Interface mutations in a minibinder against a Streptomyces discoidin domain-containing protein

The target is a discoidin domain-containing protein from Streptomyces, possibly a single domain of it. The site is formed by loops that present aromatic rings and valines among serines and charged side chains.

Target sequence: MRVRPCPQSYLDTWNATGAWDRPANLARGGAASASSSEFSVVTSYRPGRAVDGDPATRWAGDWSDDQWWSVDLRGAQTVGRVVLDWEAAHAAAYRVEVSDDNRTWRTVWQTTSGRGGLETAAFTPTTARYVRVHGTERATRYGYSLREVAVHAR

Starting binder, 67 residues: DDDDDEDDAKLYALARRYNDRFLALLESGASVAAFRRLIAEFRRDSPNTPYAKKFLPEMRAVVRALQ

Here is the predicted structure of the unmutated complex.
């Protein structure tokens, strides 16, 4: 009988692909914010759940198309790659945006063909303090859910 | 008909209000009977909806843990 991998085993597979640790993940332990968090009587879907290094936890937003999740990298950083672990409740259309001041945002990558699961946004490296994932169209009727977000210089 | 975003938003807001009422019962130390009445009310107000299917199981699990 073959034993199926547990969530930690899935994490190990992700780490072996370099998605989280190579190059250094600038978002790990950063101060996360979101437009909203889904309610629950059993758990919390707060924005920090997407940068806590635990893919068994997630941020989930309210059930509408215009929702965002962001992280403060705590200082200006070179940003050129964002890796997203989407839950089944993913964005069909979304942007990756960056900011220096958490007020003015510029789009560095976008798609209208989001498929959920592991997705990578790679773009010409730029200097920014804040990174935002900004959903514009849900793939499901549920709020966007992100298990983990990694930010890399390249 | 199925593109009516206002109906979906109303059903989601209803589920949020029941979630808030459920949490208030927890905070006040309410009886199991009070939780069961709230759950029954939510089921009647949101019958067979994706919202009831999502949120009722969580509420029921909490009530089972209280007994």
């Amino acid at each position: 009988m073959r034993v199926r991998p547990c969530p930690q085993s899935y994490l190990d597979t992700w780490n072996a692909t370099g998605a989280w640790d190579r190059p250094a993940n600038l978002a790990r332990g950063g101060a996360a914010s979101a437009s909203s968090s889904e309610f629950s009587v059993v758990t919390s879907y707060r924005p920090g759940r997407a940068v806590d290094g635990d893919p068994a936890t997630r941020w989930a937003g309210d059930w509408s198309d215009d929702q965002w999740w962001s992280v403060d990298l705590r200082g200006a950083q070179t940003v050129g790659r964002v890796v997203l672990d989407w839950e089944a409740a993913h964005a069909a259309a979304y942007r990756v945006e960056v900011s220096d001041d958490n007020r003015t945002w510029r789009t560095v990558w976008q798609t209208t063909s989001g498929r959920g699961g592991l997705e990578t946004a790679a773009f010409t490296p730029t200097t920014a303090r804040y990174v935002r994932v900004h959903g514009t169209e849900r793939a499901t009727r549920y709020g966007y859910s992100l298990r983990e977000v990694a930010v890399h210089a390249r | 008909d199925d593109d009516d975003d206002e109906d979906d938003a109303k059903l989601y807001a209803l589920a949020r209000r029941y979630n808030d009422r459920f949490l208030a019962l927890l905070e006040s130390g309410a009886s199991v009977a009070a939780f069961r009445r709230l759950i029954a009310e939510f089921r009647r107000d949101s019958p067979n909806t994706p919202y009831a299917k999502k949120f009722l199981p969580e509420m029921r699990a909490v009530v089972r843990a209280l007994q």

All structures and effects come from comparing computationally predicted interfaces, not from measurement. Each variant is compared with the template, the best design up to that point.

At the start, binder helix 1 surrounds target Phe39 with Tyr12, Ala15, Arg16 and Asn19, and meets target Val41 with Phe22 and Leu23. Its Asp8 and Arg16 form salt bridges with target Arg141 and Asp62, respectively. Binder helix 3 runs from target Arg141 and Trp63 across to Ser40 and Val42.

Y12F+Y51F likely makes the binder looser than the template. Both binder tyrosines lie against target Trp63, and Tyr12 also contacts target Phe39 and hydrogen-bonds to Asp62. Without their hydroxyls, the binder has no reliably predicted placement. Loss of the bond to Asp62 is a plausible cause, although the mutations are not tested separately.

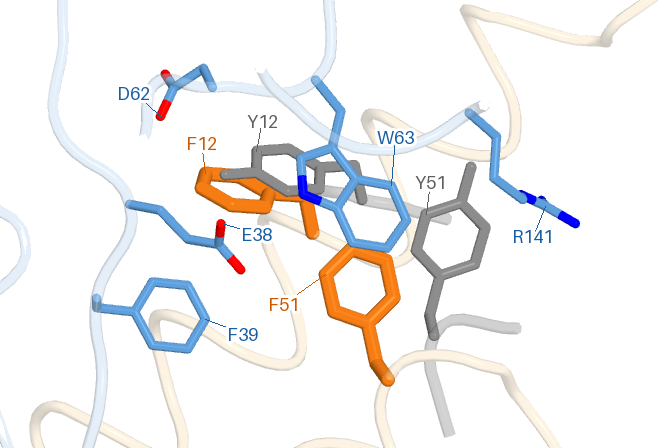
Y12F+Y51F near target Phe39, Asp62 and Trp63, with old side chains in gray, new ones in orange and target residues in blue. Each close-up shows one of several predicted models, with close polar atoms joined by dashes; a bond that most other predictions lack is treated as absent in the text.

All told, the A15W+N19Q variant is predicted to bind the target more weakly. Binder Ala15 rests on target Phe39, while binder Asn19 hydrogen-bonds to the backbone of target Val41. The new contacts are uncertain, but tryptophan may crowd Phe39, and the longer glutamine may overshoot the backbone.

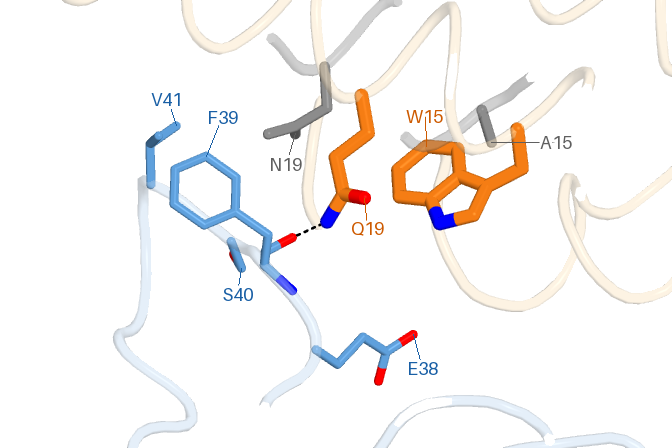
A15W+N19Q beside target Phe39, Ser40 and Val41.

Under K54H+F55K, the interface is expected to become stronger. Binder Lys54 pairs with target Glu38 but lies near the like charge of target Arg58; its replacement, His54, keeps the contact with target Trp63 and adds Tyr142. At binder position 55, lysine gives up phenylalanine's contact with Trp63, stays against target Phe39, hydrogen-bonds to its backbone and takes over the Glu38 salt bridge. Binder Met59 also reaches target Val41. The positive charge may be better placed here, though neither mutation can be credited alone. Both enter the template.

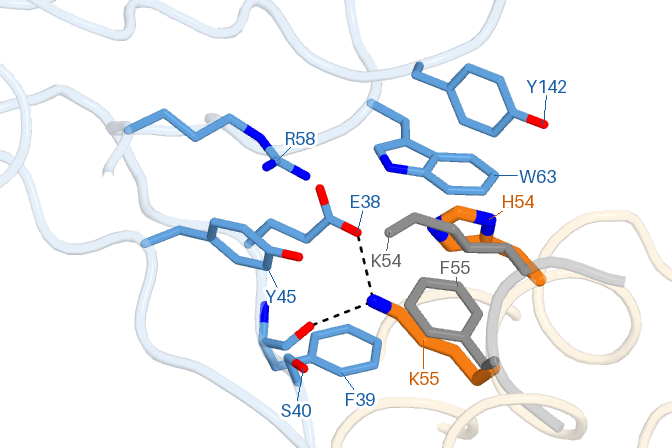
K54H+F55K among target Glu38, Phe39, Arg58, Trp63 and Tyr142.

N19Y+P50D is a large predicted loss for binding. Binder Asn19 fits against target Phe39, Ser40 and Val41, and binder Pro50 touches target Arg141. Aspartate could in principle pair with that arginine, but no dependable complex emerges. Tyrosine may be too large to replace the amide beside the Val41 backbone.

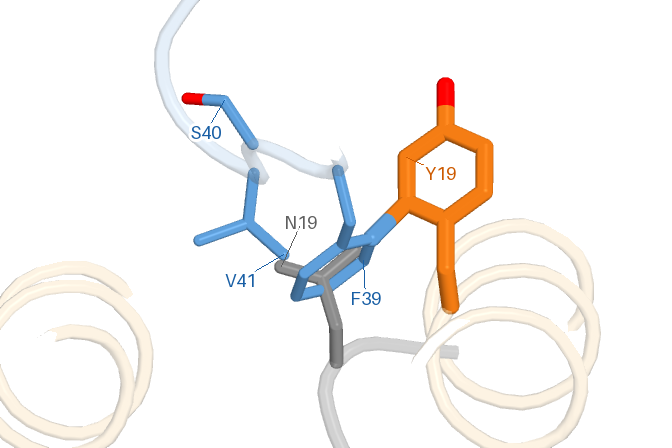
N19Y beside target Phe39, Ser40 and Val41.

The binder bearing Y12M+A15G is computed to underperform the template by far, and its position becomes uncertain. Methionine cannot reproduce the tyrosine's hydrogen bond to target Asp62. Glycine removes the methyl group that touches target Phe39 and may also destabilize helix 1.

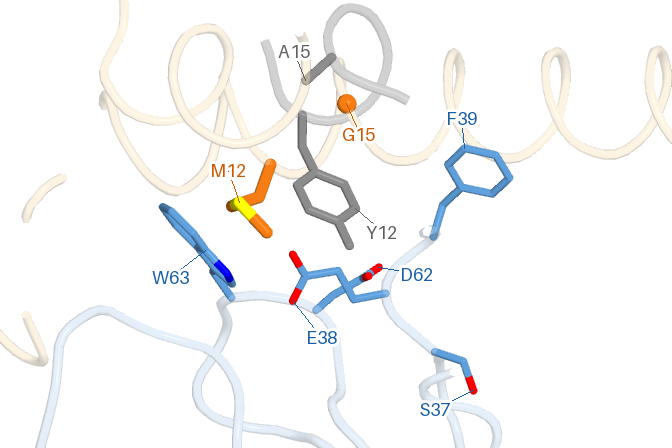
Y12M+A15G near target Phe39, Asp62 and Trp63.

Owing to A15I+N19Q, the modelled complex weakens greatly, leaving no trustworthy new contacts. Branched isoleucine may fit poorly where alanine meets target Phe39. However, both variants containing glutamine fare worse, so a disturbed bond to the target Val41 backbone could equally be responsible.

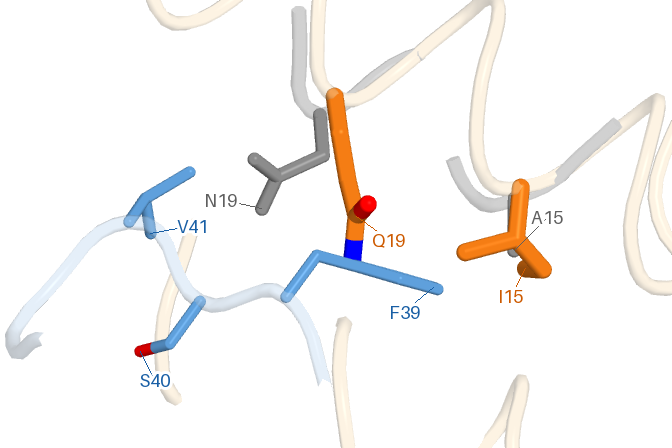
A15I+N19Q laid onto the template's pose, with target Phe39, Ser40 and Val41.

Y12L+A15L likely makes the binder much looser than the template. Its docking is unresolved, but leucine offers no hydroxyl for target Asp62 and needs more room than alanine beside target Phe39. Hydrophobicity alone appears insufficient around this ring.

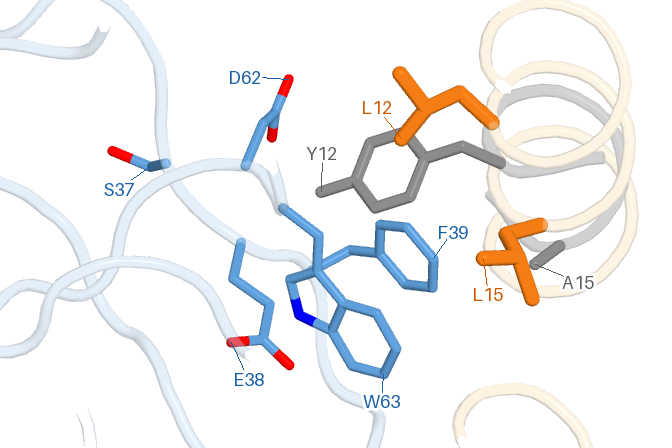
Y12L+A15L laid onto the template's pose, with target Phe39 and Asp62.

Overall, the Y12W+K55H variant is predicted to bind far more weakly, with no well-defined binding mode. Tryptophan puts a larger ring where tyrosine bonds to target Asp62. Histidine, shorter than lysine and mostly neutral, is unlikely to preserve the salt bridge to target Glu38.

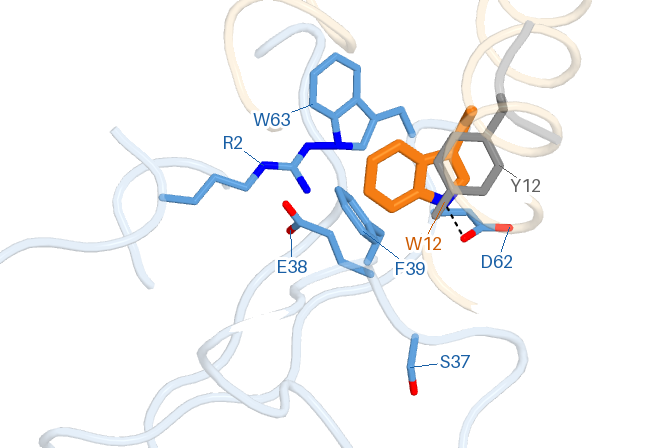
Y12W near target Phe39, Asp62 and Trp63.

Under Y51P, the interface is expected to become much stronger. Proline contacts target Trp63, as the tyrosine does, and binder Met59 loses its contact with target Val41, so the contacts do not explain the gain. Proline may help set the backbone near the start of helix 3. The mutation is carried forward.

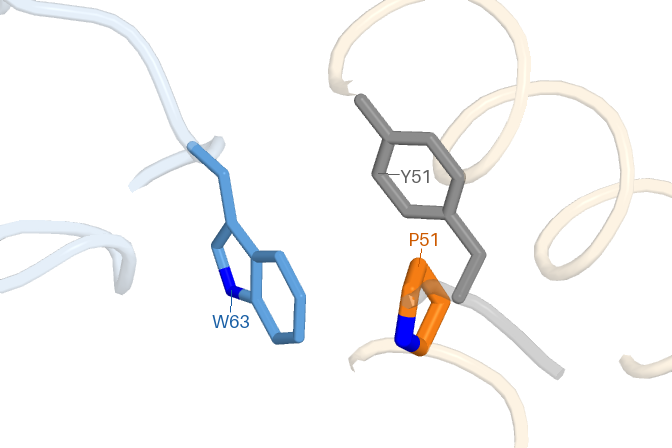
Y51P beside target Trp63.

K53E is a large computed loss for binding. Binder Lys53 has no persistent target contact, and the variant cannot be placed with confidence, so contacts offer no explanation. The charge reversal might act at longer range or through the binder's own fold.

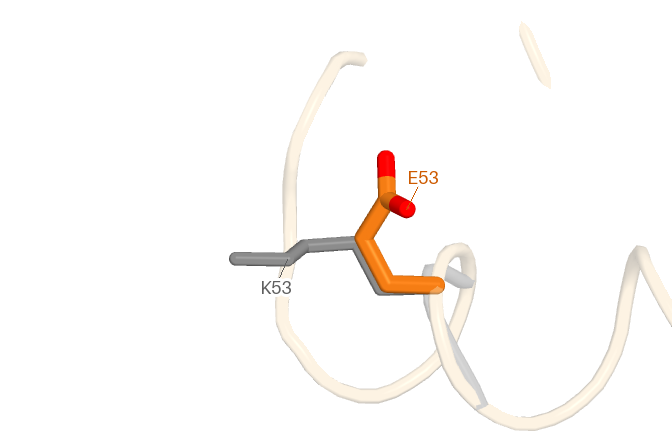
K53E laid onto the template's pose, with no target residue close enough to draw.

The binder bearing P50I+K55F is predicted to fall far short of the template. Binder Pro50 rests on target Arg141, whereas isoleucine only grazes Arg141, Trp63 and Tyr142. Binder Phe55 lies against target Glu38, Phe39 and Trp63 but forfeits lysine's salt bridge and backbone hydrogen bond. A new hydrogen bond from binder His54 to Glu38 and renewed contact between binder Met59 and target Val41 apparently do not compensate.

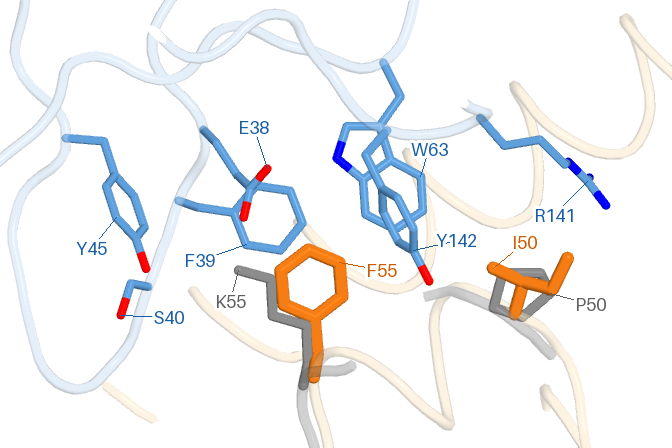
P50I+K55F among target Glu38, Phe39, Trp63, Arg141 and Tyr142.

Owing to L23P+E58F, the modelled complex weakens sharply and its geometry becomes uncertain. Binder Leu23 contacts target Val41, and proline there may distort helix 1. Binder Glu58 lies on target Val42 and hydrogen-bonds to Ser40, a bond that phenylalanine cannot make.

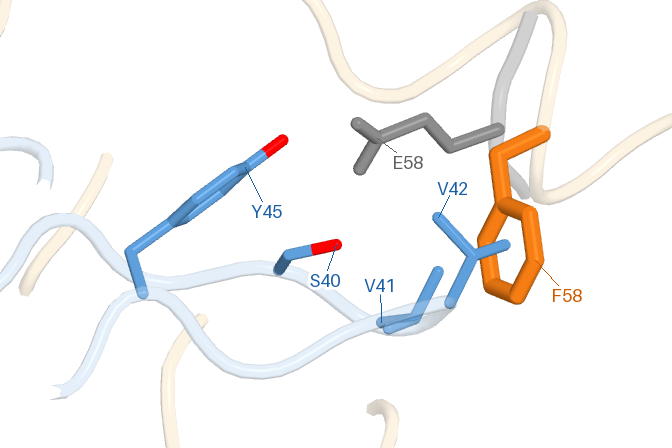
E58F laid onto the template's pose, with target Ser40, Val41 and Val42.

F22W+E58M likely yields a much looser binder than the template, with no convincing placement. Tryptophan may be too bulky where binder Phe22 meets target Val41. Methionine could still cover target Val42 but is a poor substitute for the carboxylate that bonds to Ser40.

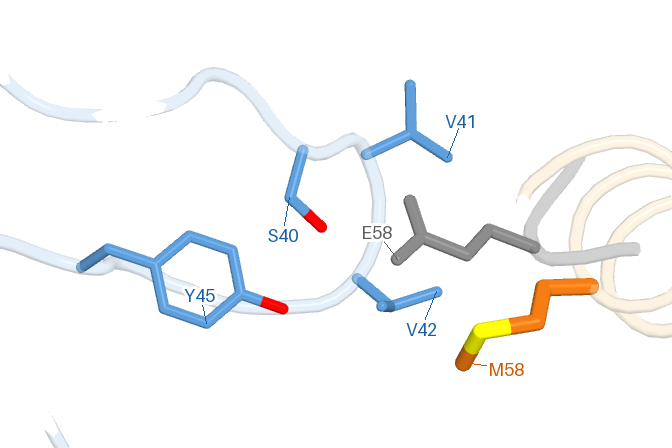
E58M laid onto the template's pose, with target Ser40, Val42 and Tyr45.

Taken together, D5E+K55Q is predicted to give far weaker binding. Binder position 5 remains acidic and near the like charge of target Asp65. Binder Gln55 still touches target Phe39 but loses the bond to its backbone and the Glu38 salt bridge, suggesting that a neutral amide cannot replace lysine. Elsewhere, binder Arg16 gains a hydrogen bond to the target Ser37 backbone, while binder Asn19 stops packing against target Ser40.

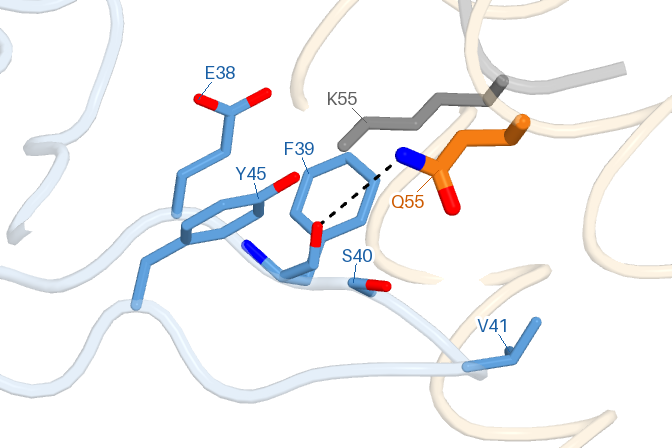
K55Q near target Glu38, Phe39 and Ser40.

Under Y12F+K55N, the interface is expected to become much weaker. The mutations remove both the hydroxyl that bonds to target Asp62 and the charge that pairs with target Glu38. Either loss could matter, and the resulting structure is too uncertain to distinguish them.

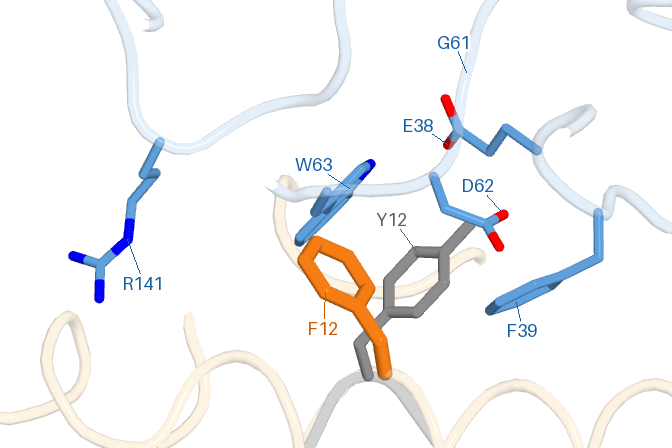
Y12F laid onto the template's pose, with target Glu38, Phe39, Asp62 and Trp63.

P50L is a predicted gain for binding. Leucine keeps proline's contact with target Arg141 and extends to Trp63 and Tyr142, probably burying more of their aromatic surface. Isoleucine only brushes this patch, which may reflect its different branching or the accompanying K55F. Leu50 joins the template.

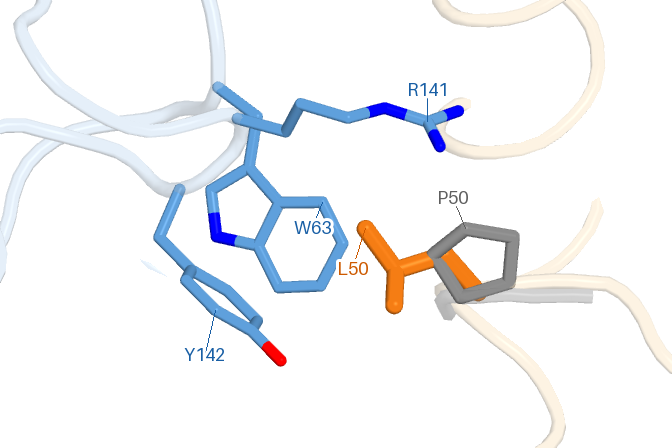
P50L beside target Trp63, Arg141 and Tyr142.

The binder bearing E58R is computed to underperform the template by a wide margin and has no reliable docked position. Glutamate bonds to target Ser40 while resting on Val42, and the longer, positive arginine probably cannot keep that arrangement. This single mutation shows that binder position 58 matters to the prediction in its own right.

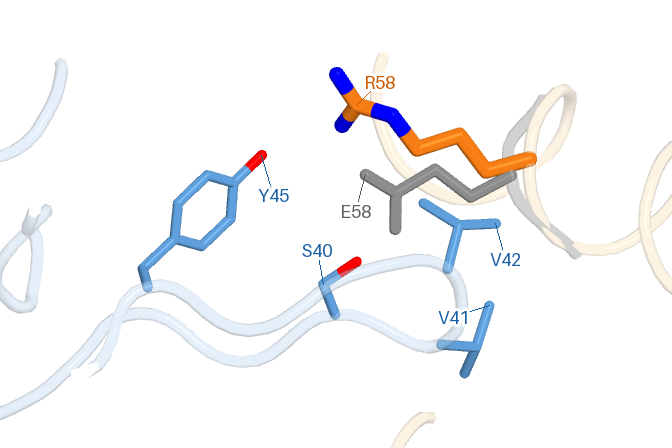
E58R laid onto the template's pose, with target Ser40, Val42 and Tyr45.

The best design carries P50L+Y51P+K54H+F55K. Its interface is confidently modelled, and it is predicted to bind far better than the starting binder.

Final sequence: DDDDDEDDAKLYALARRYNDRFLALLESGASVAAFRRLIAEFRRDSPNTLPAKHKLPEMRAVVRALQ

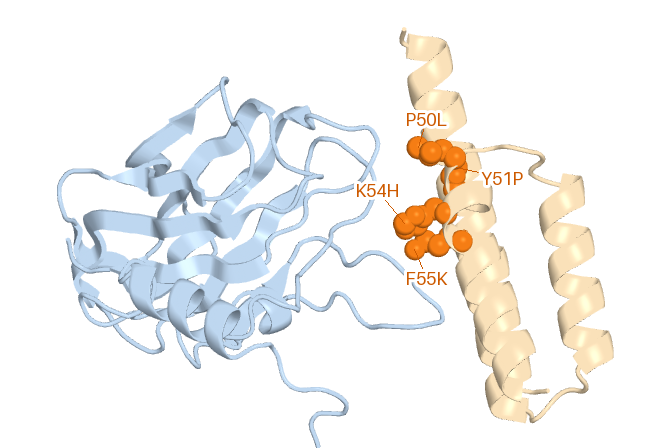
The final complex, with the target in pale blue, the binder in pale orange and side chains that differ from the start as orange spheres.

Against this target, the predictions favor a binder that encloses target Phe39 and satisfies the polar groups around it. On helix 1, this means Tyr12 and Arg16 for target Asp62, a small Ala15 against the ring, the short amide of Asn19 for the target Val41 backbone, hydrophobic Phe22 and Leu23 over that valine, and Asp8 opposite target Arg141. On helix 3, they favor Leu50, Pro51 and His54 around target Trp63, a positive Lys55 for target Glu38 and the Phe39 backbone, and Glu58 for target Ser40. They disfavor charge reversal at binder positions 53 and 58. On the less direct evidence of paired mutations, they also disfavor replacing binder Tyr12 or Lys55, resizing Ala15, enlarging Asn19 or Phe22, and placing proline at position 23.